Scientist: How does a helical minibinder grip a surface where valines and tyrosines lie among charged side chains and exposed backbone? That is the problem posed by this site on an HTH LytTR-type domain-containing protein from Sphingobacterium.

The target sequence is: MNTILISHLFVEEGKRLRRIAVQDIRYLKAAGDYTVIYLDKGEFVSSSGIGSIERKLDPSRFMRVHRSFIVNLEHIDACHRDIGRLYLIMKNGQQIGVGKRYMHQIKSLIL

The starting binder is: QEEEEEEEEEKEEEERALFKLFKKLYKEFVKENGRYPTVSEVISIFARNVPNPSPNAEEVAYIFLLLLYQRGLLEKEESQ

Computed backbone of the complex, before any changes:
Amino acid sequence: MNTILISHLFVEEGKRLRRIAVQDIRYLKAAGDYTVIYLDKGEFVSSSGIGSIERKLDPSRFMRVHRSFIVNLEHIDACHRDIGRLYLIMKNGQQIGVGKRYMHQIKSLIL
Amino acid sequence: QEEEEEEEEEKEEEERALFKLFKKLYKEFVKENGRYPTVSEVISIFARNVPNPSPNAEEVAYIFLLLLYQRGLLEKEESQ
Repeated sequence: MNTILISHLFVEEGKRLRRIAVQDIRYLKAAGDYTVIYLDKGEFVSSSGIGSIERKLDPSRFMRVHRSFIVNLEHIDACHRDIGRLYLIMKNGQQIGVGKRYMHQIKSLIL
Repeated sequence: QEEEEEEEEEKEEEERALFKLFKKLYKEFVKENGRYPTVSEVISIFARNVPNPSPNAEEVAYIFLLLLYQRGLLEKEESQ
């Protein structure tokens, strides 16, 4: 039986846990030992490391593209290919470089 | 390529060191004053301790403030 897809996660907010909808996440960025979660509206900081969060996310929807970035594939507009480099253009216009160790994952999505 | 990985590791180490410094300064403020700092006070503390910050240091400071705000660890600004 296939696993149930996680559609919501929780982040600490004061003395409570704030629910966030996974589909609203554009990308996640590591900052030291913290991870910043960027949403359509706003951002949150998690004390969980980016690798720990990666393991909780659906790999058919989220992909680690850099040691510091996990992207939501639905929020990618384009992939720009240059000699030896890949860059993602997000739907909001942000550009995220694909790390050398992570290029094979993105290339596997190219027809 | 090896240089790109070394630069990323150095940036990561800088980030961890800056978060460690900011946490220390924050804890010292709370200990000395018996209250949480305001946003303005945190900014002043960072400016005194990290003059002419790099763009990476500015980003870390923003993220640390966001963390403090998110966790309810800031005092409200004083009213006039």

Colleague: The structures and binding effects here are all inferred by computation, not measured. The binder's first helix runs past target Arg101, Arg67 and the loop around Gly32. Its third helix lies across the target strands bearing Tyr34, Val36 and Val45. Each binder mutant is compared with the parent sequence, meaning the best design so far.

Scientist: What do E9K and E15I do in the first helix?

Colleague: Predicted affinity is about the same, so neither is kept. Binder position 9 only grazes target Arg67 with either charge. Ile15 gives up glutamate's hydrogen bond to the target's Gly32 backbone for a nonpolar contact with Ala31, possibly an even trade.

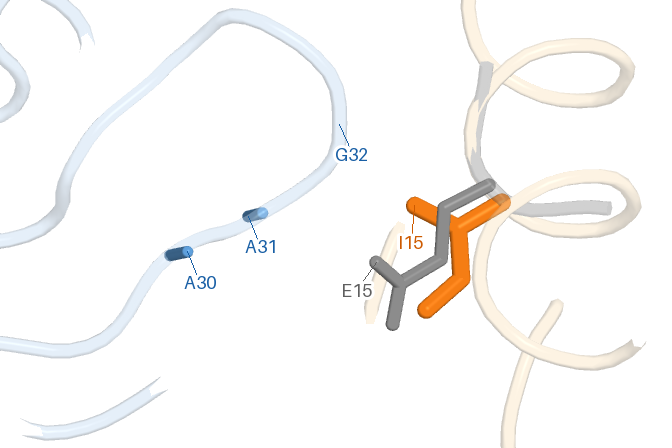
E15I beside target Ala30, Ala31 and Gly32, with the old side chain gray, the new one orange and target residues blue. Here and below, any dashes link polar atoms that lie close in one sampled model; the text counts only contacts that most of the models share.

Scientist: What about E9K with L67Y, in the third helix?

Colleague: That mutant is expected to be a far weaker binder. Binder Tyr67 meets target Tyr34 and Val45 as leucine does, and Lys9 stays peripheral, but contacts shift elsewhere: binder Gln70, for instance, exchanges a backbone partner, target Glu12, for Glu43. The bulkier ring may change how the helix sits, though its effect is not isolated.

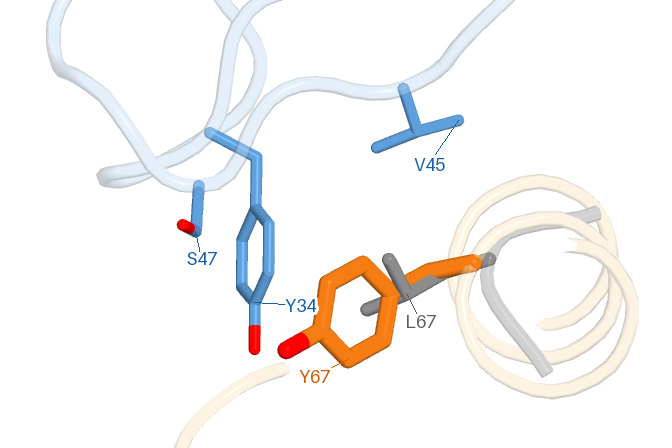
L67Y with target Tyr34, Val45 and Ser47.

Scientist: And E5N together with I63K?

Colleague: The predicted effect is strongly negative. In the parent sequence, Glu5 forms a salt bridge with target Arg101, and Ile63 rests against target Val36 and Val45. The mutant cannot be placed reliably, so its contacts are unknown. Burying a charge against valines is plausibly costly, but removing the acid could also matter.

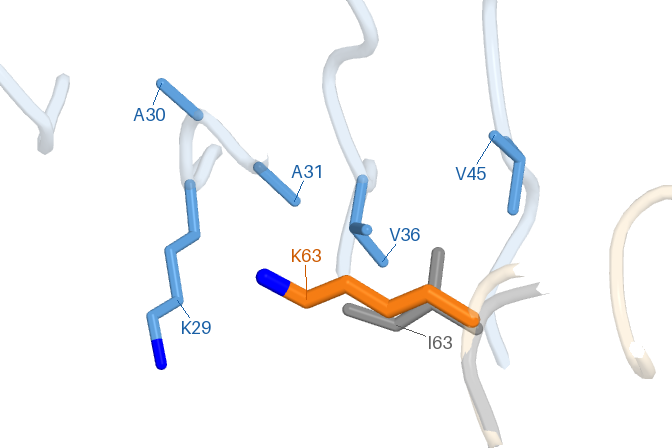
I63K overlaid on the parent's pose, near target Lys29, Ala31, Val36 and Val45.

Scientist: How does E15I fare alongside Y62R?

Colleague: Predicted affinity is higher, and this mutant becomes the parent sequence. Binder Ile15 again touches target Ala31. In the third helix, Tyr62's hydrogen bond to target Glu43 gives way to an Arg62 salt bridge, plus a hydrogen bond to target Tyr38. A long cationic donor seems well suited there, although the gain belongs to the pair of edits.

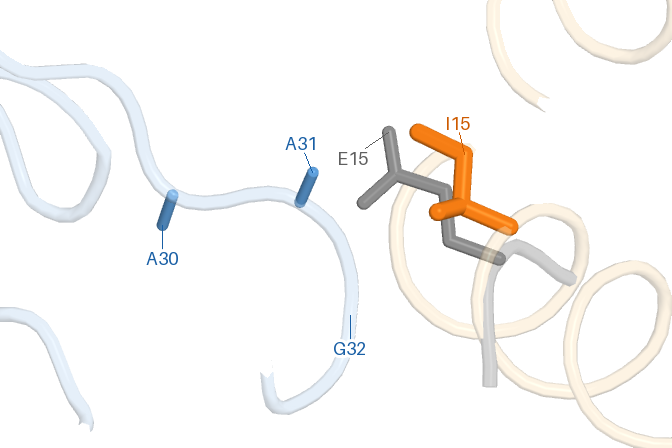
E15I next to target Ala30, Ala31 and Gly32.

Scientist: What happens with I63V alone?

Colleague: The predicted effect is neutral, and isoleucine stays. Binder Ile63 contacts target Val36 in this parent, while valine reaches both Val36 and Val45. A slightly smaller branched hydrocarbon apparently serves this patch equally well.

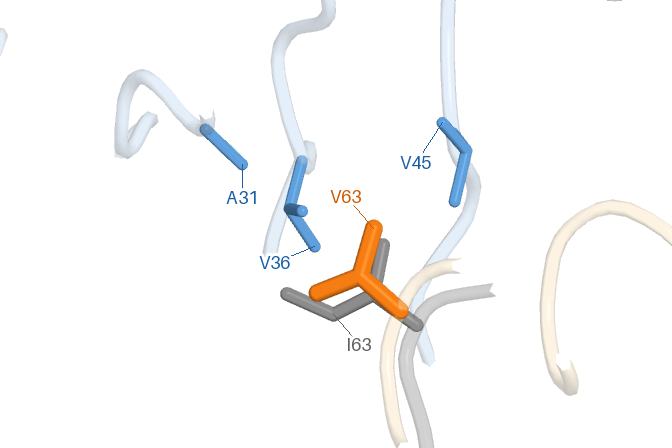
I63V among target Ala31, Val36 and Val45.

Scientist: And E9K by itself?

Colleague: Computed affinity hardly moves, so the edit is dropped. Binder Glu9 only brushes target Arg67, and lysine finds no lasting partner. In this parent there seems to be little for a charge reversal to disrupt.

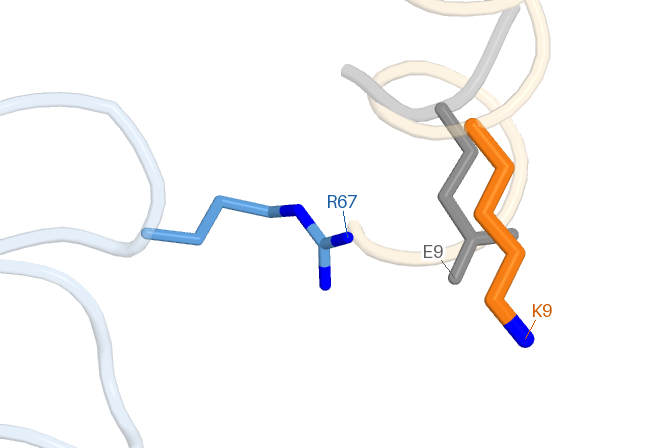
E9K near target Arg67.

Scientist: What does shortening the neighboring acid, E8D, do?

Colleague: It leaves predicted affinity essentially unchanged, and Glu8 remains. Either acid lies against target Arg67, so that contact does not appear to need glutamate's extra methylene.

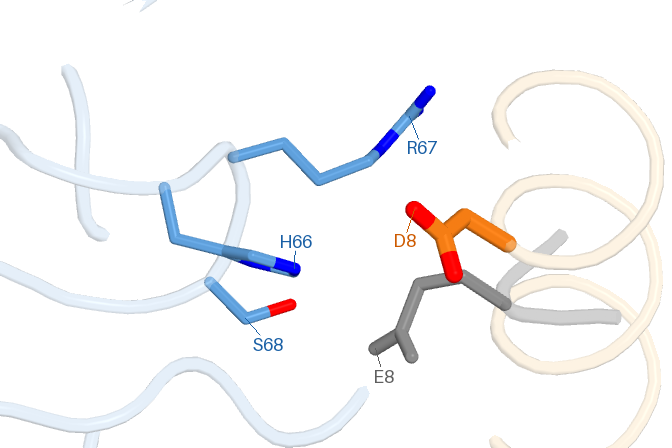
E8D with target His66, Arg67 and Ser68.

Scientist: What about E12Q, one helical turn along?

Colleague: It is computed to be favorable and joins the parent sequence. Binder Glu12 has a salt bridge to target Arg67, whereas Gln12 hydrogen-bonds to the target's Gly32 backbone. Elsewhere, binder Glu8 gains a hydrogen bond to target Ser68 and binder Glu5 settles against target Arg101, though binder Arg16 loses its salt bridge to target Asp33. An amide can donate a hydrogen bond where a carboxylate cannot, and removing a charge may help the neighboring acids find partners.

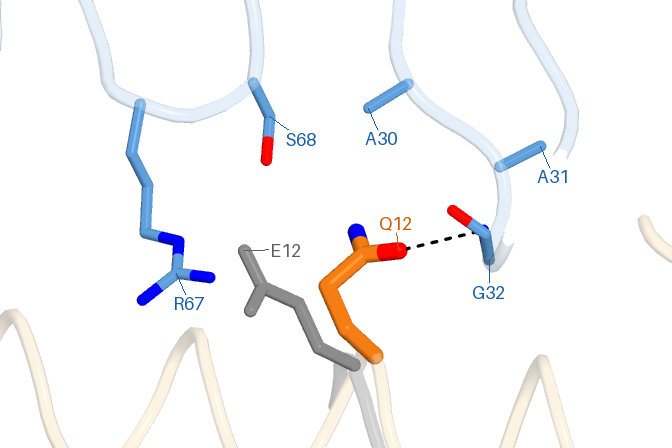
E12Q with target Ala31, Gly32, Arg67 and Ser68.

Scientist: On that background, how do E8D and I63V combine?

Colleague: Predicted affinity is lower. Binder Glu8 now touches target His66 and Arg67 and bonds to Ser68, while aspartate retains only Arg67. Binder Gln12 picks up the Ser68 bond, and Val63 preserves the contacts with the target valines. Glutamate's reach may matter now that it has more partners, so an edit tolerated in one parent need not be tolerated in another.

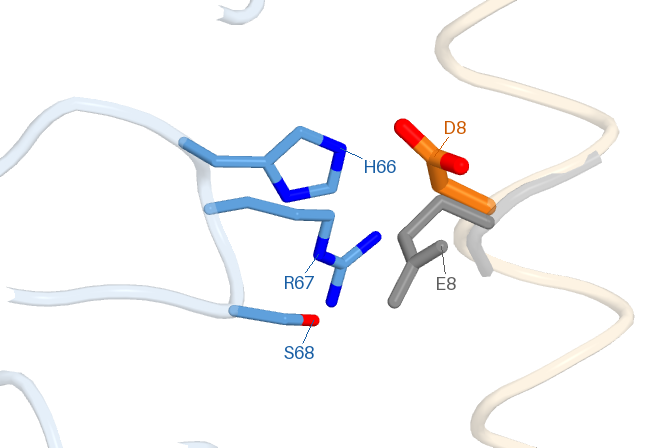
E8D beside target His66, Arg67 and Ser68.

Scientist: And E8D paired with E9K?

Colleague: This pair is computed to be unfavorable. Binder Asp8 again lacks target His66 and Ser68. Glu9 forms a salt bridge with target Arg67 in this parent, which lysine cannot replace. Either loss could contribute, and the return of binder Arg16's bridge to target Asp33 apparently does not compensate.

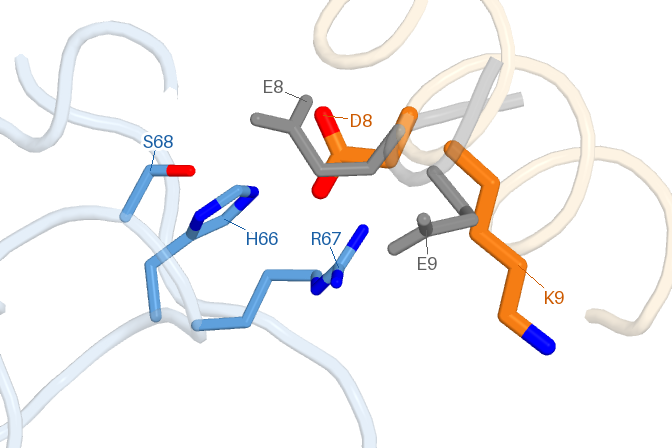
E8D and E9K facing target His66, Arg67 and Ser68.

Scientist: What comes of E9Q with Q70I?

Colleague: Predicted affinity is much lower. Binder Gln70, in the third helix, hydrogen-bonds to the backbone of target Glu12 and Val45, lies against Phe44, and bonds through its own backbone to Gly14. Isoleucine, whose side chain cannot hydrogen-bond, merely contacts target Glu13. Losing that network is the likely main cost, but Gln9 also gives up the salt bridge to target Arg67.

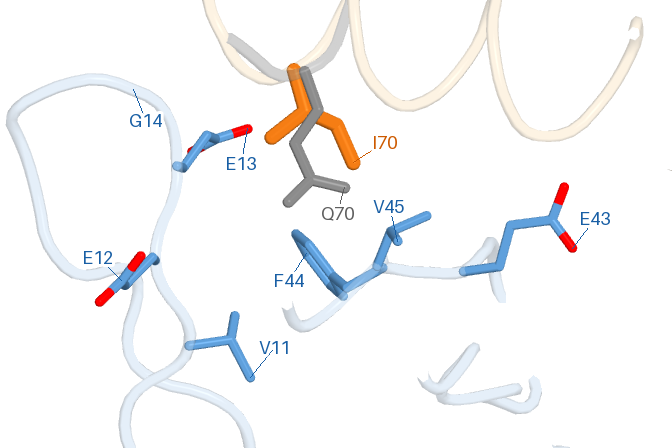
Q70I amid target Glu12, Glu13, Gly14, Phe44 and Val45.

Scientist: How about I63V with S79G, in the binder's tail?

Colleague: The mutant is expected to bind about as well as the parent sequence, which stands. Binder Val63 still covers target Val36 and Val45, and position 79 has no persistent target contact either way. This points further toward E8D as the liability in its earlier pairing with I63V.

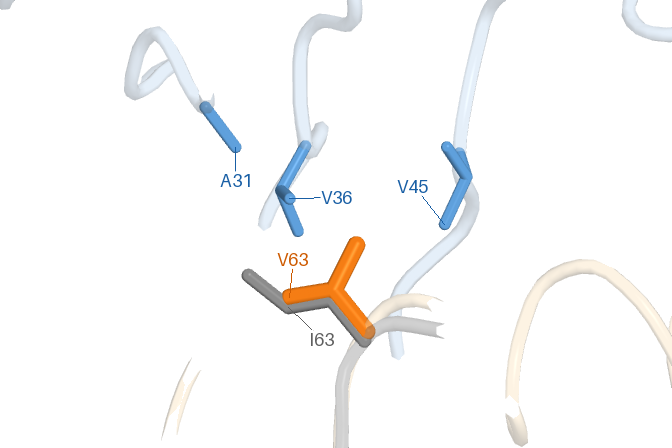
I63V against target Ala31, Val36 and Val45.

Scientist: What do E5D and E9M do?

Colleague: There is no appreciable predicted change, and neither is adopted. Binder Asp5 keeps the salt bridge with target Arg101. Met9 replaces the ionic pairing with target Arg67 by simple packing, while binder Arg16 regains its bridge to target Asp33. These changes may offset one another.

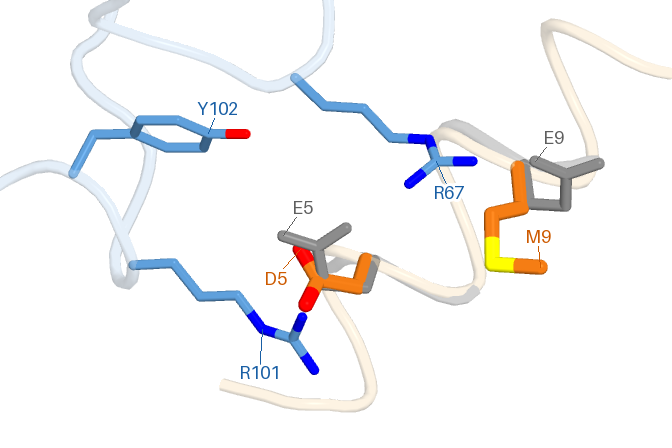
E5D and E9M with target Arg67, Arg101 and Tyr102.

Scientist: And R16H with L67M, one in each contacting helix?

Colleague: The predicted effect is negative. Binder Arg16 lies along target Gly32 and Asp33, whereas histidine only hydrogen-bonds to Asp33. Met67 touches target Tyr34 and Val45 just as leucine does. Reduced loop coverage or methionine's flexibility could be responsible; the contacts do not settle which.

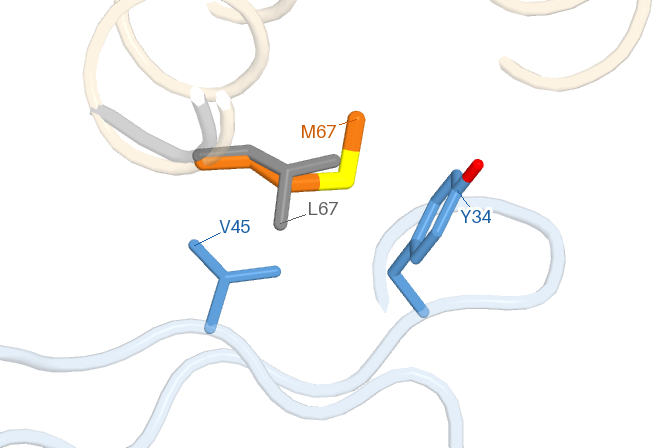
L67M beside target Tyr34 and Val45.

Scientist: What about Q1R, at the amino terminus, with E8D?

Colleague: That is expected to be a weaker binder. Either residue at binder position 1 leans on target Lys100, but Asp8 keeps only a faint touch of target His66, losing Arg67 and Ser68. The shortened acid is again the likelier cause.

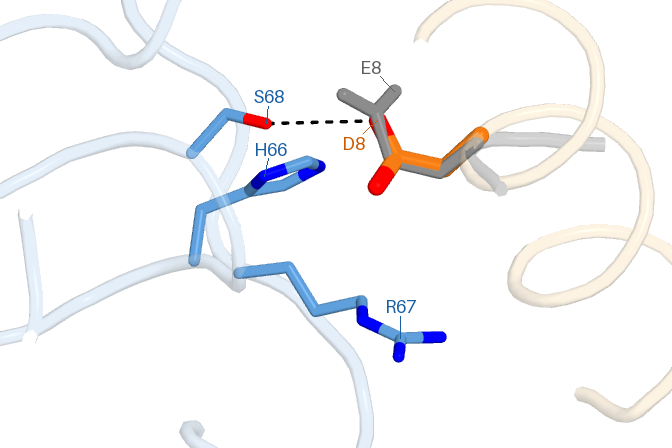
E8D near target His66, Arg67 and Ser68.

Scientist: How does E8M behave alone?

Colleague: It is computed to be unfavorable. Binder Met8 is long enough to maintain contact with target His66 and Arg67, but the Ser68 hydrogen bond disappears, along with the negative charge near the arginine. This suggests the position needs polarity as well as reach.

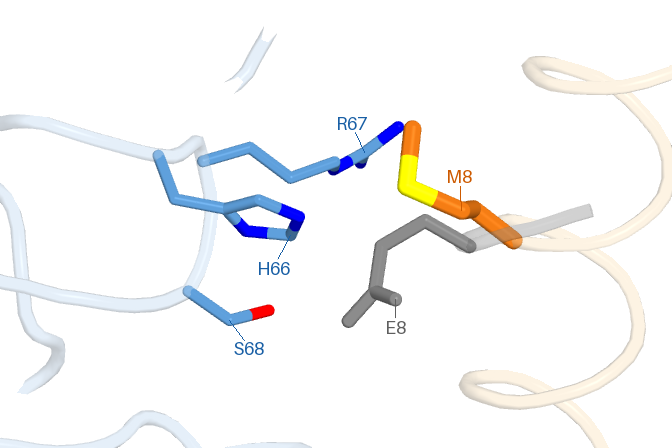
E8M with target His66, Arg67 and Ser68.

Scientist: What happens with Q12H and E59F?

Colleague: Predicted affinity is lower. Binder His12 abandons the target's Gly32 backbone to hydrogen-bond with Arg67 and Ser68, and binder Glu8 loses both of those partners. In the third helix, Phe59 rests on target Lys29 and Ala31, where glutamate only skims Lys29 and Tyr38. Histidine may be competing with Glu8, though the edits cannot be separated.

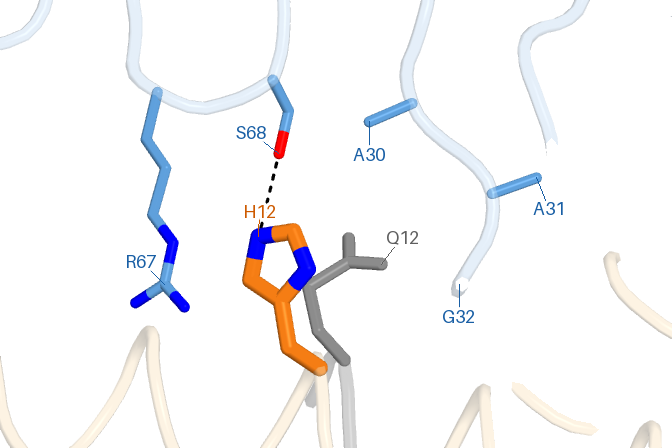
Q12H with target Ala31, Gly32, Arg67 and Ser68.

Scientist: Which design comes out best overall?

Colleague: The one carrying E12Q, E15I and Y62R. It is expected to be a much stronger binder than the starting design, and its interface is modelled with confidence.

Its sequence is: QEEEEEEEEEKQEEIRALFKLFKKLYKEFVKENGRYPTVSEVISIFARNVPNPSPNAEEVARIFLLLLYQRGLLEKEESQ

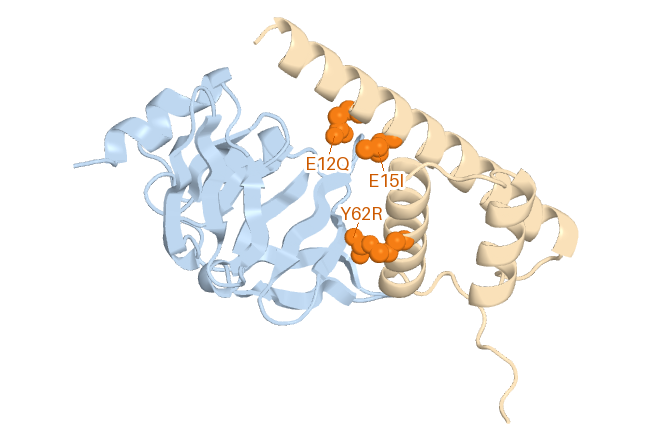
The whole final complex, with the target pale blue, the binder pale orange and side chains that differ from the start as orange spheres.

Scientist: So what does this target want from a binder?

Colleague: On the third helix, the predictions favor nonpolar side chains over target Tyr34, Val36 and Val45: isoleucine or valine at binder position 63 and leucine at 67. Polar residues flank them, with binder Arg62 engaging target Glu43 and Tyr38, and binder Gln70 bonding to exposed target backbone.

On the first helix, they favor an acid at position 5 for target Arg101, a full-length glutamate at 8 for target Ser68 and its neighbors, and a neutral amide at 12 for the target's Gly32 backbone. Binder Ile15 and Arg16 cover the target from Ala31 to Asp33, though their individual worth is unresolved, and position 9 appears more forgiving.

The predictions argue against shortening Glu8 or making it nonpolar once it reaches target Ser68. From paired edits, and so less certainly, they also argue against a charge at binder position 63, a bulky ring at 67, and a side chain at 70 that cannot hydrogen-bond.